# Mutating a nanobody against a Mesorhizobium DUF6916 protein

The target is a DUF6916 domain-containing protein from Mesorhizobium.

Target sequence: MISVTDFDRAVGQTFIVETNGKMVALELSAVKHIANSPREDGGFSLLFKGPREMLLPQATYRFVGSELAHDIFIVPVSQDATSYSYEAVFN

Starting nanobody, numbered sequentially along the chain: EVQVVESGGGLVQPGGSLRLSCAASGFPSGYGVFAMGWYRQAPGNQHERVAIIFSDGSTHYPDSVKGRFTISRDNAKNTGYLQMNSLKSEDTAVYYCATVALKGKRPSWSYWGQGTQVTVSS

Backbone model:
């Protein structure tokens, strides 16, 4: 079960995302807490940055970090000169 | 130009051992290997991750190989190793090394070798 405590101290860490026989490194760049959530430990969102060489379409992906592995649904939400940004919302 | 080269595959009897090596080279200045993974594919199957090691030394294995396979790395040589013990016929596959290198926090994707065949047969 995914909770915000899995990610609160992981900002700045890099996760490996596995998709169709590829590994893509995404950085967890932010965790945002969400007020008035029905979740037991509160709502939150995660912001990930990934390489501009590959856009990950909206889908659920296996995320593997040094201490955890989770399946996370992400949506591409923006881009800049070096990265795509993705959001995962748990509300 | 980035190269990832696997070696150490071969024919071995059930119960035997093999050690695979993965040499990664040609990364641009300032890049370091963040993660190295071993994947395998048997005919008719999807790729299966059998080990991954991160730059901090942490490792992950699926249950199918846990306790039998050990991944390690030599950061000074950008080389990784997969020690495979107690091999079974179902371990027969082409084994691929996949390497992710980063410069700072910039996200990246993996580079793969062409694979090395492991055949476990009596």
């Amino acid at each position: 079960m995914i909770s915000v405590t899995d990610f609160d101290r992981a900002v700045g860490q890099t996760f490996i995302v596995e998709t169709n026989g590829k590994m893509v490194a995404l950085e967890l760049s932010a965790v945002k807490h969400i007020a008035n959530s029905p979740r037991e430990d509160g709502g939150f969102s995660l912001l990930f940055k990934g390489p501009r060489e590959m856009l990950l379409p909206q889908a659920t992906y296996r995320f593997v970090g040094s201490e955890l592995a989770h399946d996370i649904f992400i949506v591409p939400v923006s881009q800049d000169a070096t990265s795509y940004s993705y959001e995962a919302v748990f509300n | 130009e980035v190269q990832v080269v696997e070696s150490g595959g071969g024919l071995v009897q059930p119960g035997g051992s093999l050690r695979l090596s993965c040499a990664a080279s040609g990364f641009p200045s300032g890049y370091g290997v963040f993660a190295m993974g071993w994947y395998r594919q048997a005919p008719g199957n999807q790729h299966e991750r059998v080990a991954i090691i991160f730059s901090d030394g942490s490792t992950h294995y699926p249950d199918s190989v846990k306790g039998r396979f050990t991944i390690s790395r030599d950061n000074a040589k950008n080389t990784g190793y997969l020690q495979m013990n107690s091999l079974k016929s179902e371990d027969t596959a082409v084994y691929y090394c996949a390497t992710v290198a980063l410069k700072g926090k910039r996200p990246s994707w993996s580079y793969w070798g062409q694979g090395t065949q492991v055949t476990v047969s009596s």

All structures and binding changes here are computed predictions, not laboratory measurements.

## Variant 1: A98->S and S108->E

In the binder's CDR3, A98 grazes target M23, and S108 shares a backbone hydrogen bond with target A25. The double change is predicted to be about neutral for binding, so the starting design remains the incumbent. S98 grazes target G21 and M23. E108 keeps the hydrogen bond, probably because it needs only main-chain atoms.

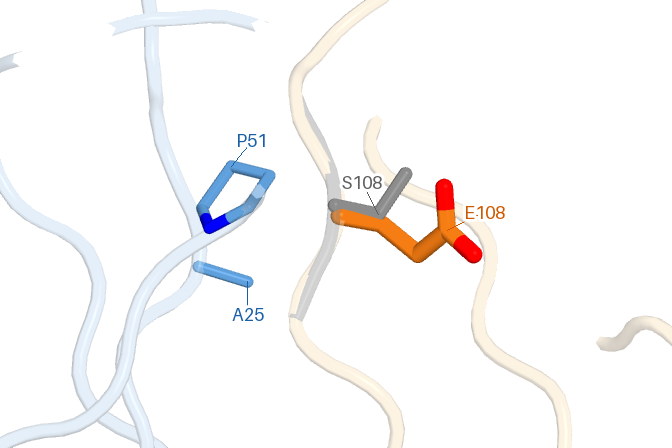
S108->E near target A25 and P51, with the old side chain gray, the new one orange and target residues blue. Each close-up shows one of several predicted models, with close polar atoms joined by dashes; the text goes by what most predictions agree on, which may be fewer bonds.

## Variant 2: F54->L

F54, in CDR2, rests against target I16, V64, G65 and S66. F54->L likely makes the nanobody a tighter binder, and this variant becomes the incumbent. L54 touches only target G65, while binder I52 gains target M23 and binder W109 gains target P51. The smaller side chain may let its neighbors settle closer.

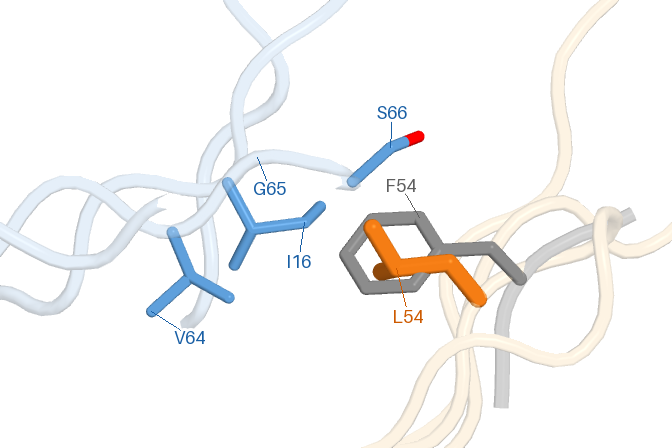
F54->L near target I16, V64, G65 and S66.

## Variant 3: H60->D

H60, in CDR2, touches target V64 and hydrogen-bonds to the backbone of G65. The predicted verdict on H60->D is stabilizing for binding, and the mutation is kept. D60 forms a salt bridge with target R62 and contacts V64 and A69. The new charge pair plausibly outweighs the loss of polar bonds from binder Y39 and R49 to target E18.

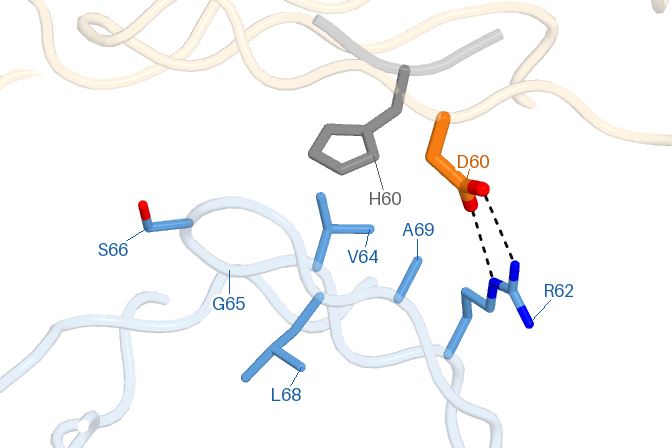
H60->D near target R62, V64, G65 and A69.

## Variant 4: G32->R and S110->Q

G32, in CDR1, has no lasting target contact; S110, in CDR3, lies against target M23 and hydrogen-bonds to its backbone. Grafting both mutations onto the incumbent improves its predicted grip, and both carry forward.

Q110 bonds to the backbones of target G21 and M23 and touches K22 and M23, while binder Y39 and R49 recover their bonds to target E18. R32 finds no steady partner. Glutamine's reach may help, but neither mutation is tested alone.

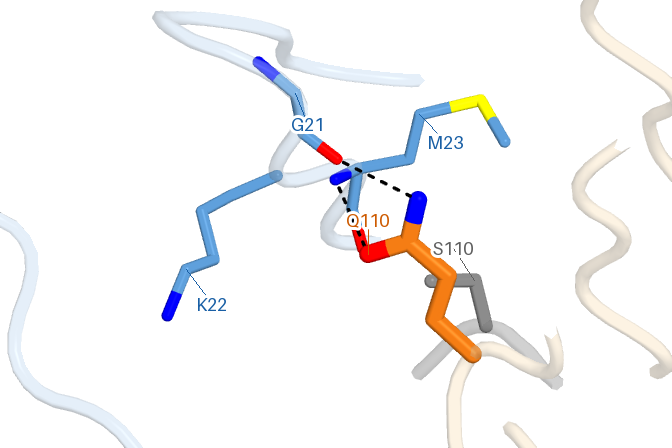
S110->Q near target G21, K22 and M23.

## Variant 5: G37->E and L102->I

G37, in CDR1, brushes target M23, and L102, in CDR3, leans on target T14. With these mutations, predicted binding weakens sharply, and the incumbent stays. No reliable bound structure emerges. Glutamate may be too large or too charged beside the methionine, though the isoleucine could contribute.

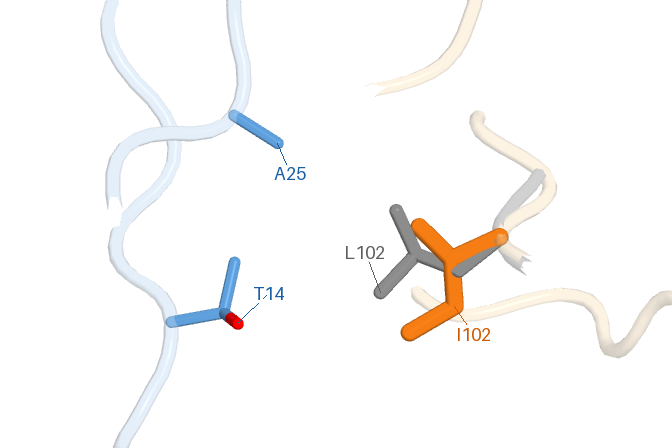
L102->I near target T14 and A25.

## Variant 6: L102->H

This mutation also replaces the leucine on target T14. The L102->H change is predicted to hurt binding and is dropped. H102 holds no steady contact, suggesting that the polar ring fits against threonine less well than leucine does.

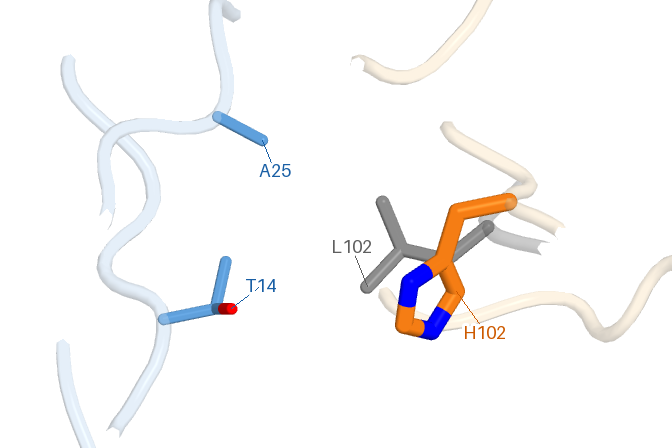
L102->H near target T14 and A25.

## Variant 7: F34->L and W109->P

F34, in CDR1, covers target T14 and I16; W109, in CDR3, has no persistent contact in the incumbent. The pair is predicted to make a tighter binder, and this variant takes over.

L34 keeps only target I16, and P109 has no steady partner. In CDR2, D56 and S58 gain hydrogen bonds to the backbone of target S66. Leucine may ease the fit, or proline may stiffen CDR3; their contributions cannot be separated.

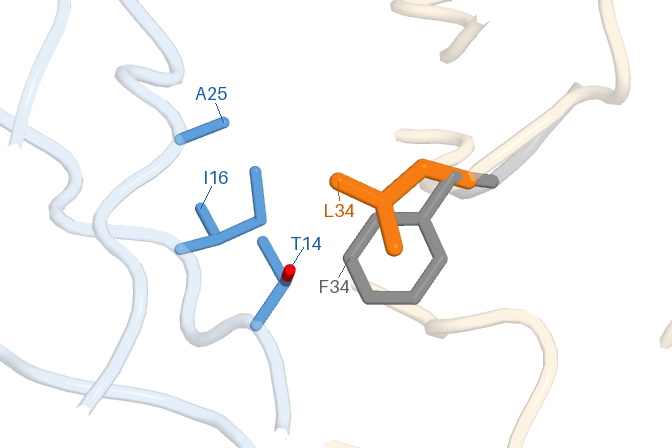
F34->L near target T14, I16 and A25.

## Variant 8: L54->F and Q110->S

Both mutations restore starting residues. Binder L54 now contacts target I16 and V64, and binder Q110 bonds to the backbones of target G21 and M23. The computed verdict is strongly destabilizing for binding, so neither is kept. The complex cannot be modelled with confidence; extra bulk at 54 and shorter reach at 110 are both possible causes.

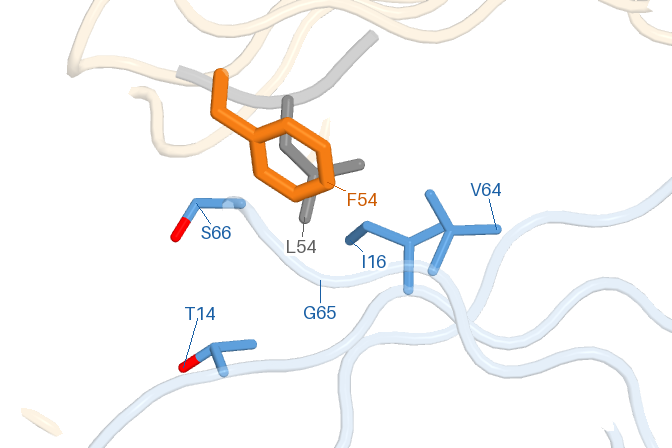
L54->F near target I16, V64, G65 and S66.

## Variant 9: L34->F and G37->E

In CDR1, L34 touches target I16 and G37 skims target M23. Grafting these mutations onto the incumbent greatly loosens its predicted grip, and they are discarded. No dependable placement is found. G37->E has now appeared in two large losses, which casts suspicion on it without isolating it.

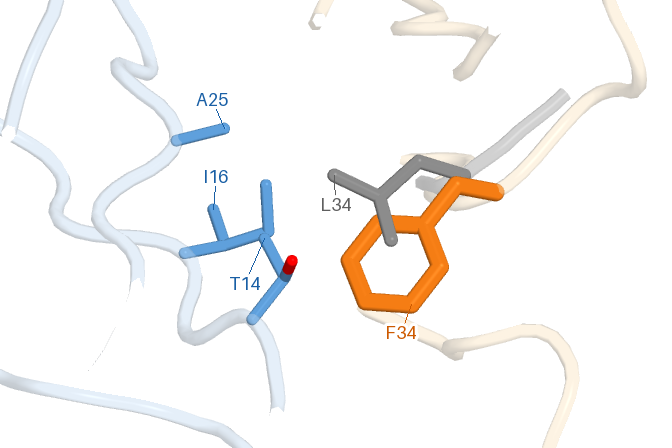
L34->F near target T14, I16 and A25.

## Variant 10: D56->T and K105->E

D56, in CDR2, bonds to the backbone of target S66; K105, in CDR3, forms a salt bridge with target E27. With both mutations, modelled binding weakens greatly, and the incumbent stands.

T56 touches target S66 without the hydrogen bond, and E105 loses steady contact. Repulsion from target E27 is a likely factor, although the lost CDR2 bonding may also matter.

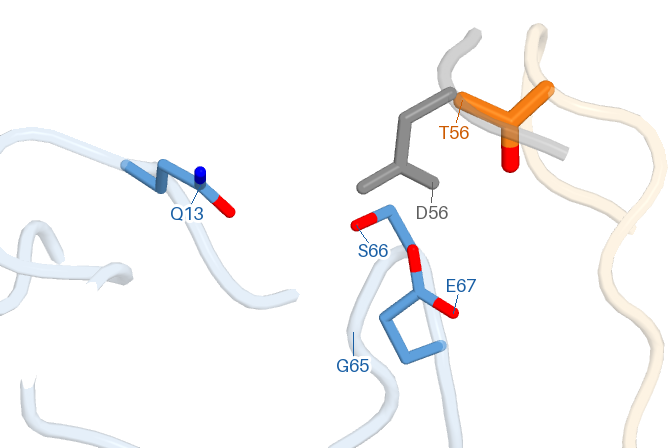
D56->T near target Q13, G65, S66 and E67.

## Variant 11: L54->F

Here the binder leucine against target I16 and V64 reverts alone. The L54->F change is predicted to hurt binding severely and is rejected. No trustworthy complex results, so this mutation could by itself account for variant 8. The starting design accommodates phenylalanine, which suggests that the intervening mutations leave less room for it.

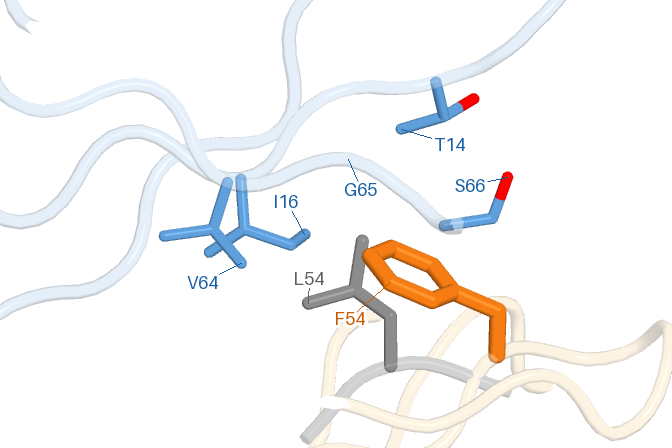
L54->F near target T14, I16, V64, G65 and S66.

## Variant 12: I52->F and K105->H

I52, in CDR2, sits against target E18 and M23, while binder K105 pairs with target E27. These mutations likely make a far looser binder, and neither is retained. The bound arrangement is too uncertain to read. Phenylalanine may crowd the interface, and mostly uncharged histidine would be a poor salt-bridge partner.

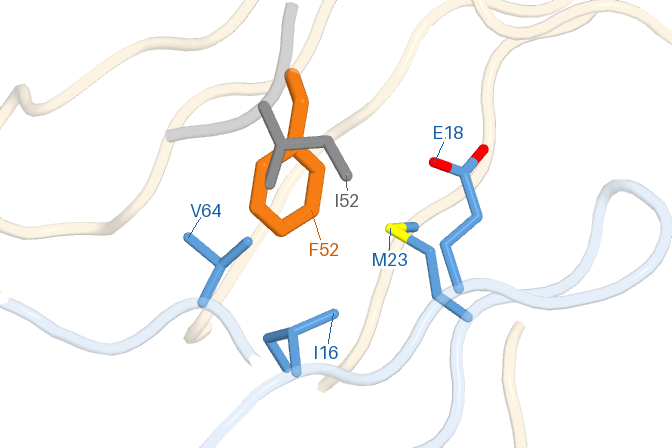
I52->F near target I16, E18, M23 and V64.

## Variant 13: L54->N

A polar residue of similar size replaces the binder leucine on target I16 and V64. The predicted effect is strongly destabilizing for binding, so leucine stays.

N54 hydrogen-bonds to the backbone of target V64 but gives up the nonpolar contacts, and binder L102 loses target T14. Together with the phenylalanine results, this suggests that position 54 needs both moderate size and hydrophobicity.

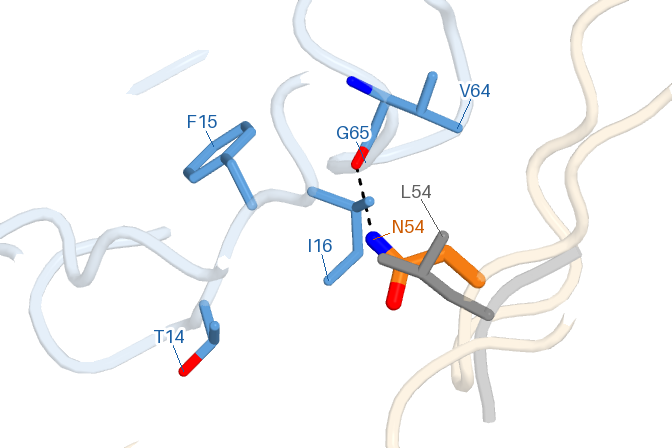
L54->N near target I16, V64 and G65.

## Variant 14: L34->K and D60->S

Binder L34 meets target I16; binder D60 pairs with target R62 and touches V64 and A69. Adding both mutations to the incumbent is expected to loosen its grip greatly, and they are set aside.

K34 keeps target I16 and adds a hydrogen bond to the backbone of T14. S60 trades the salt bridge for a hydrogen bond and loses target A69. The missing charge pair may be responsible, as may lysine's charge beside a nonpolar surface.

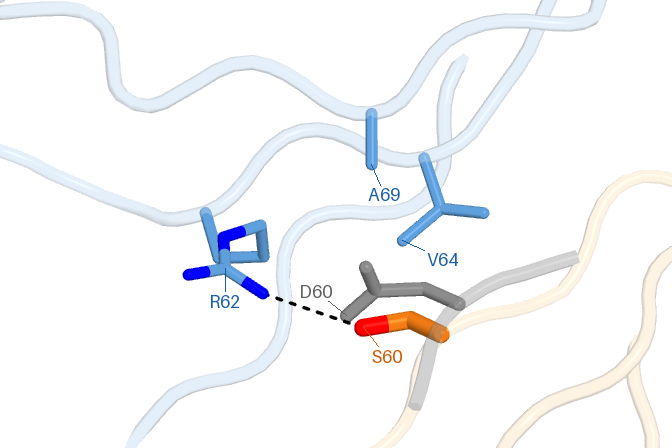
D60->S near target R62, V64 and A69.

## Variant 15: A35->V

A35, in CDR1, rests on target I16. With A35->V, predicted binding weakens, and alanine is retained. V35 reaches target I16 and M23, and binder Y39 also gains M23. These added contacts do not explain the loss, though the branched side chain may be a strained fit.

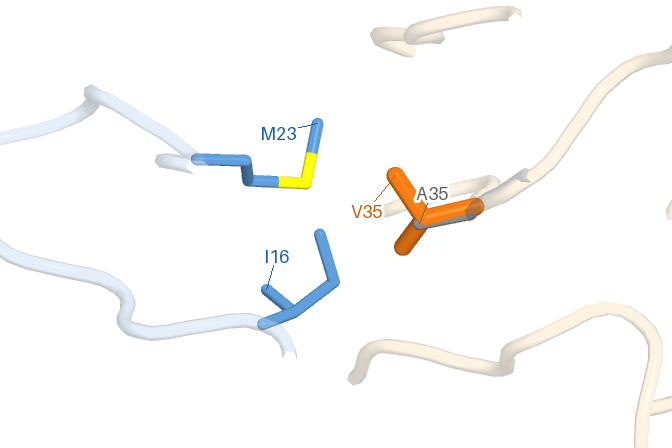
A35->V near target I16 and M23.

## Variant 16: G37->P

Binder G37 makes only glancing contact with target M23. The G37->P change is computed to hurt binding and is not adopted. P37 presses on M23, but binder Y39 loses target G21 and E18, including its hydrogen bond. Proline may distort the backbone that positions the tyrosine.

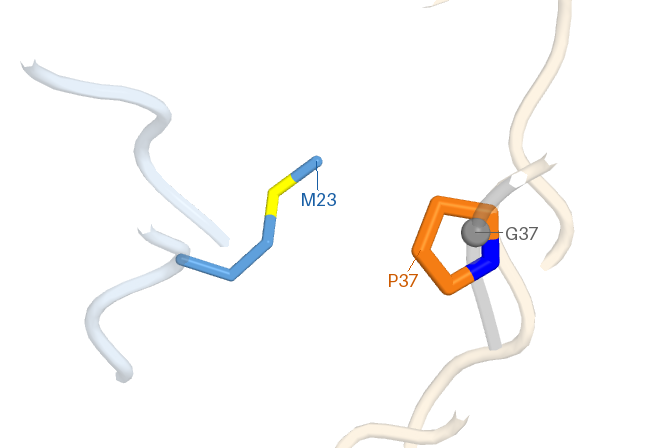
G37->P near target M23.

## Variant 17: L34->Y

Binder L34 lies against target I16. L34->Y likely makes the binder neither tighter nor looser, so the incumbent remains. Y34 contacts target T14 and I16 and bonds to the T14 backbone. An aromatic ring apparently fits here, which cautions against crediting variant 7 to F34->L alone.

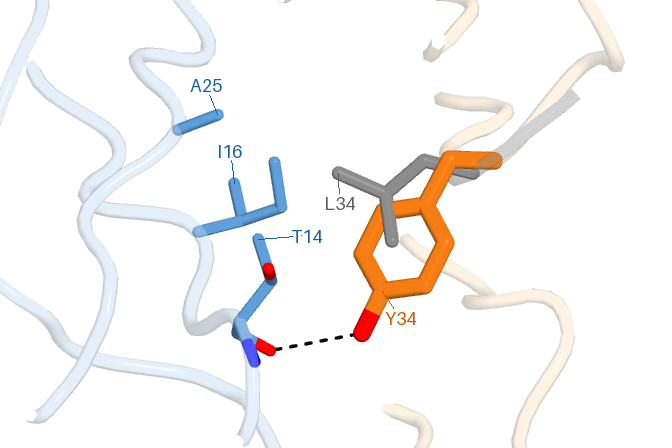
L34->Y near target T14, I16 and A25.

## Variant 18: A35->S and I52->D

Binder A35 contacts target I16, and binder I52 contacts target E18 and M23. The modelled verdict is strongly destabilizing for binding, and both mutations are dropped. No convincing bound structure is available. Aspartate may repel target E18, and both mutations remove nonpolar surface.

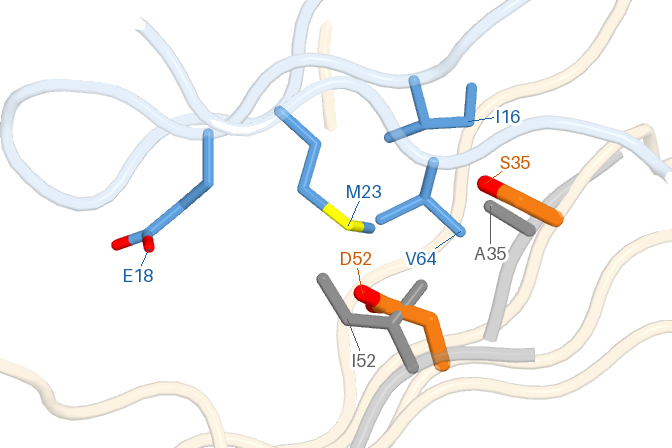
I52->D and A35->S near target I16, E18, M23 and V64.

## Variant 19: A35->V and S58->A

Binder A35 sits on target I16; S58, in CDR2, touches target G65 and bonds to the backbones of S66 and E67. Grafting the pair onto the incumbent loosens its predicted grip, so neither is kept.

V35 again adds target M23, while A58 touches target G65 and E67 without hydrogen bonds. Because A35->V is unfavorable alone, the cost of losing the hydroxyl is unclear.

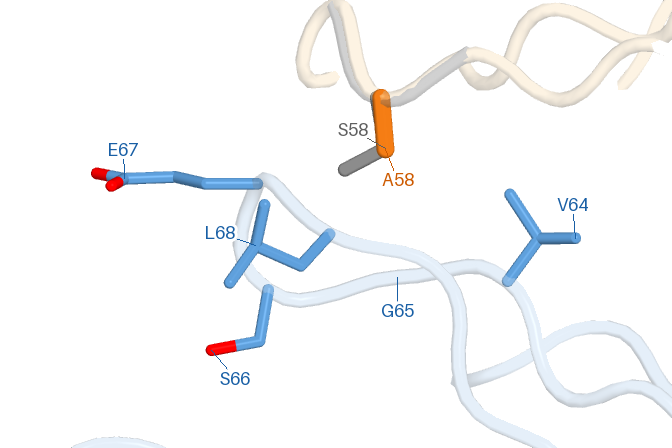
S58->A near target G65, S66 and E67.

## The resulting design

The best design is variant 7, carrying G32->R, F34->L, F54->L, H60->D, W109->P and S110->Q. It is predicted to bind far better than the starting nanobody, with a confidently modelled interface.

Final sequence: EVQVVESGGGLVQPGGSLRLSCAASGFPSGYRVLAMGWYRQAPGNQHERVAIILSDGSTDYPDSVKGRFTISRDNAKNTGYLQMNSLKSEDTAVYYCATVALKGKRPSPQYWGQGTQVTVSS

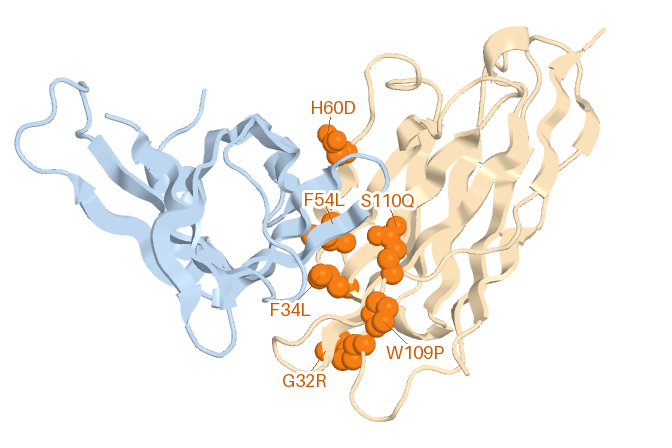
The final complex, with the target pale blue, the binder pale orange and side chains that differ from the start as orange spheres.

## What the predictions favor

The predictions favor compact nonpolar side chains against the target's strand residues I16, M23 and V64, supplied by binder L34, A35, I52, L54 and V100. Leucine at 54 has the clearest support, while position 34 also accepts tyrosine. Nearby, binder L102 suits target T14 better than histidine does.

Around this patch, they favor complementary charges: binder D60 with target R62, binder K105 with target E27, and binder R49 with target E18. Only D60 is supported by a single mutation. The favored design also has hydrogen bonds from binder Y39 to target E18, from binder D56 and S58 to the target's S66–E67 loop backbone, and from binder Q110 to the backbones of target G21 and M23.

In the binder, the predictions disfavor phenylalanine or asparagine at 54, valine at 35, proline at 37 and histidine at 102. Paired mutations also warn, less conclusively, against acidic residues at 37, 52 and 105, and against extra bulk at 52. A close fit with matched charges appears to count for more on this target than added contacts.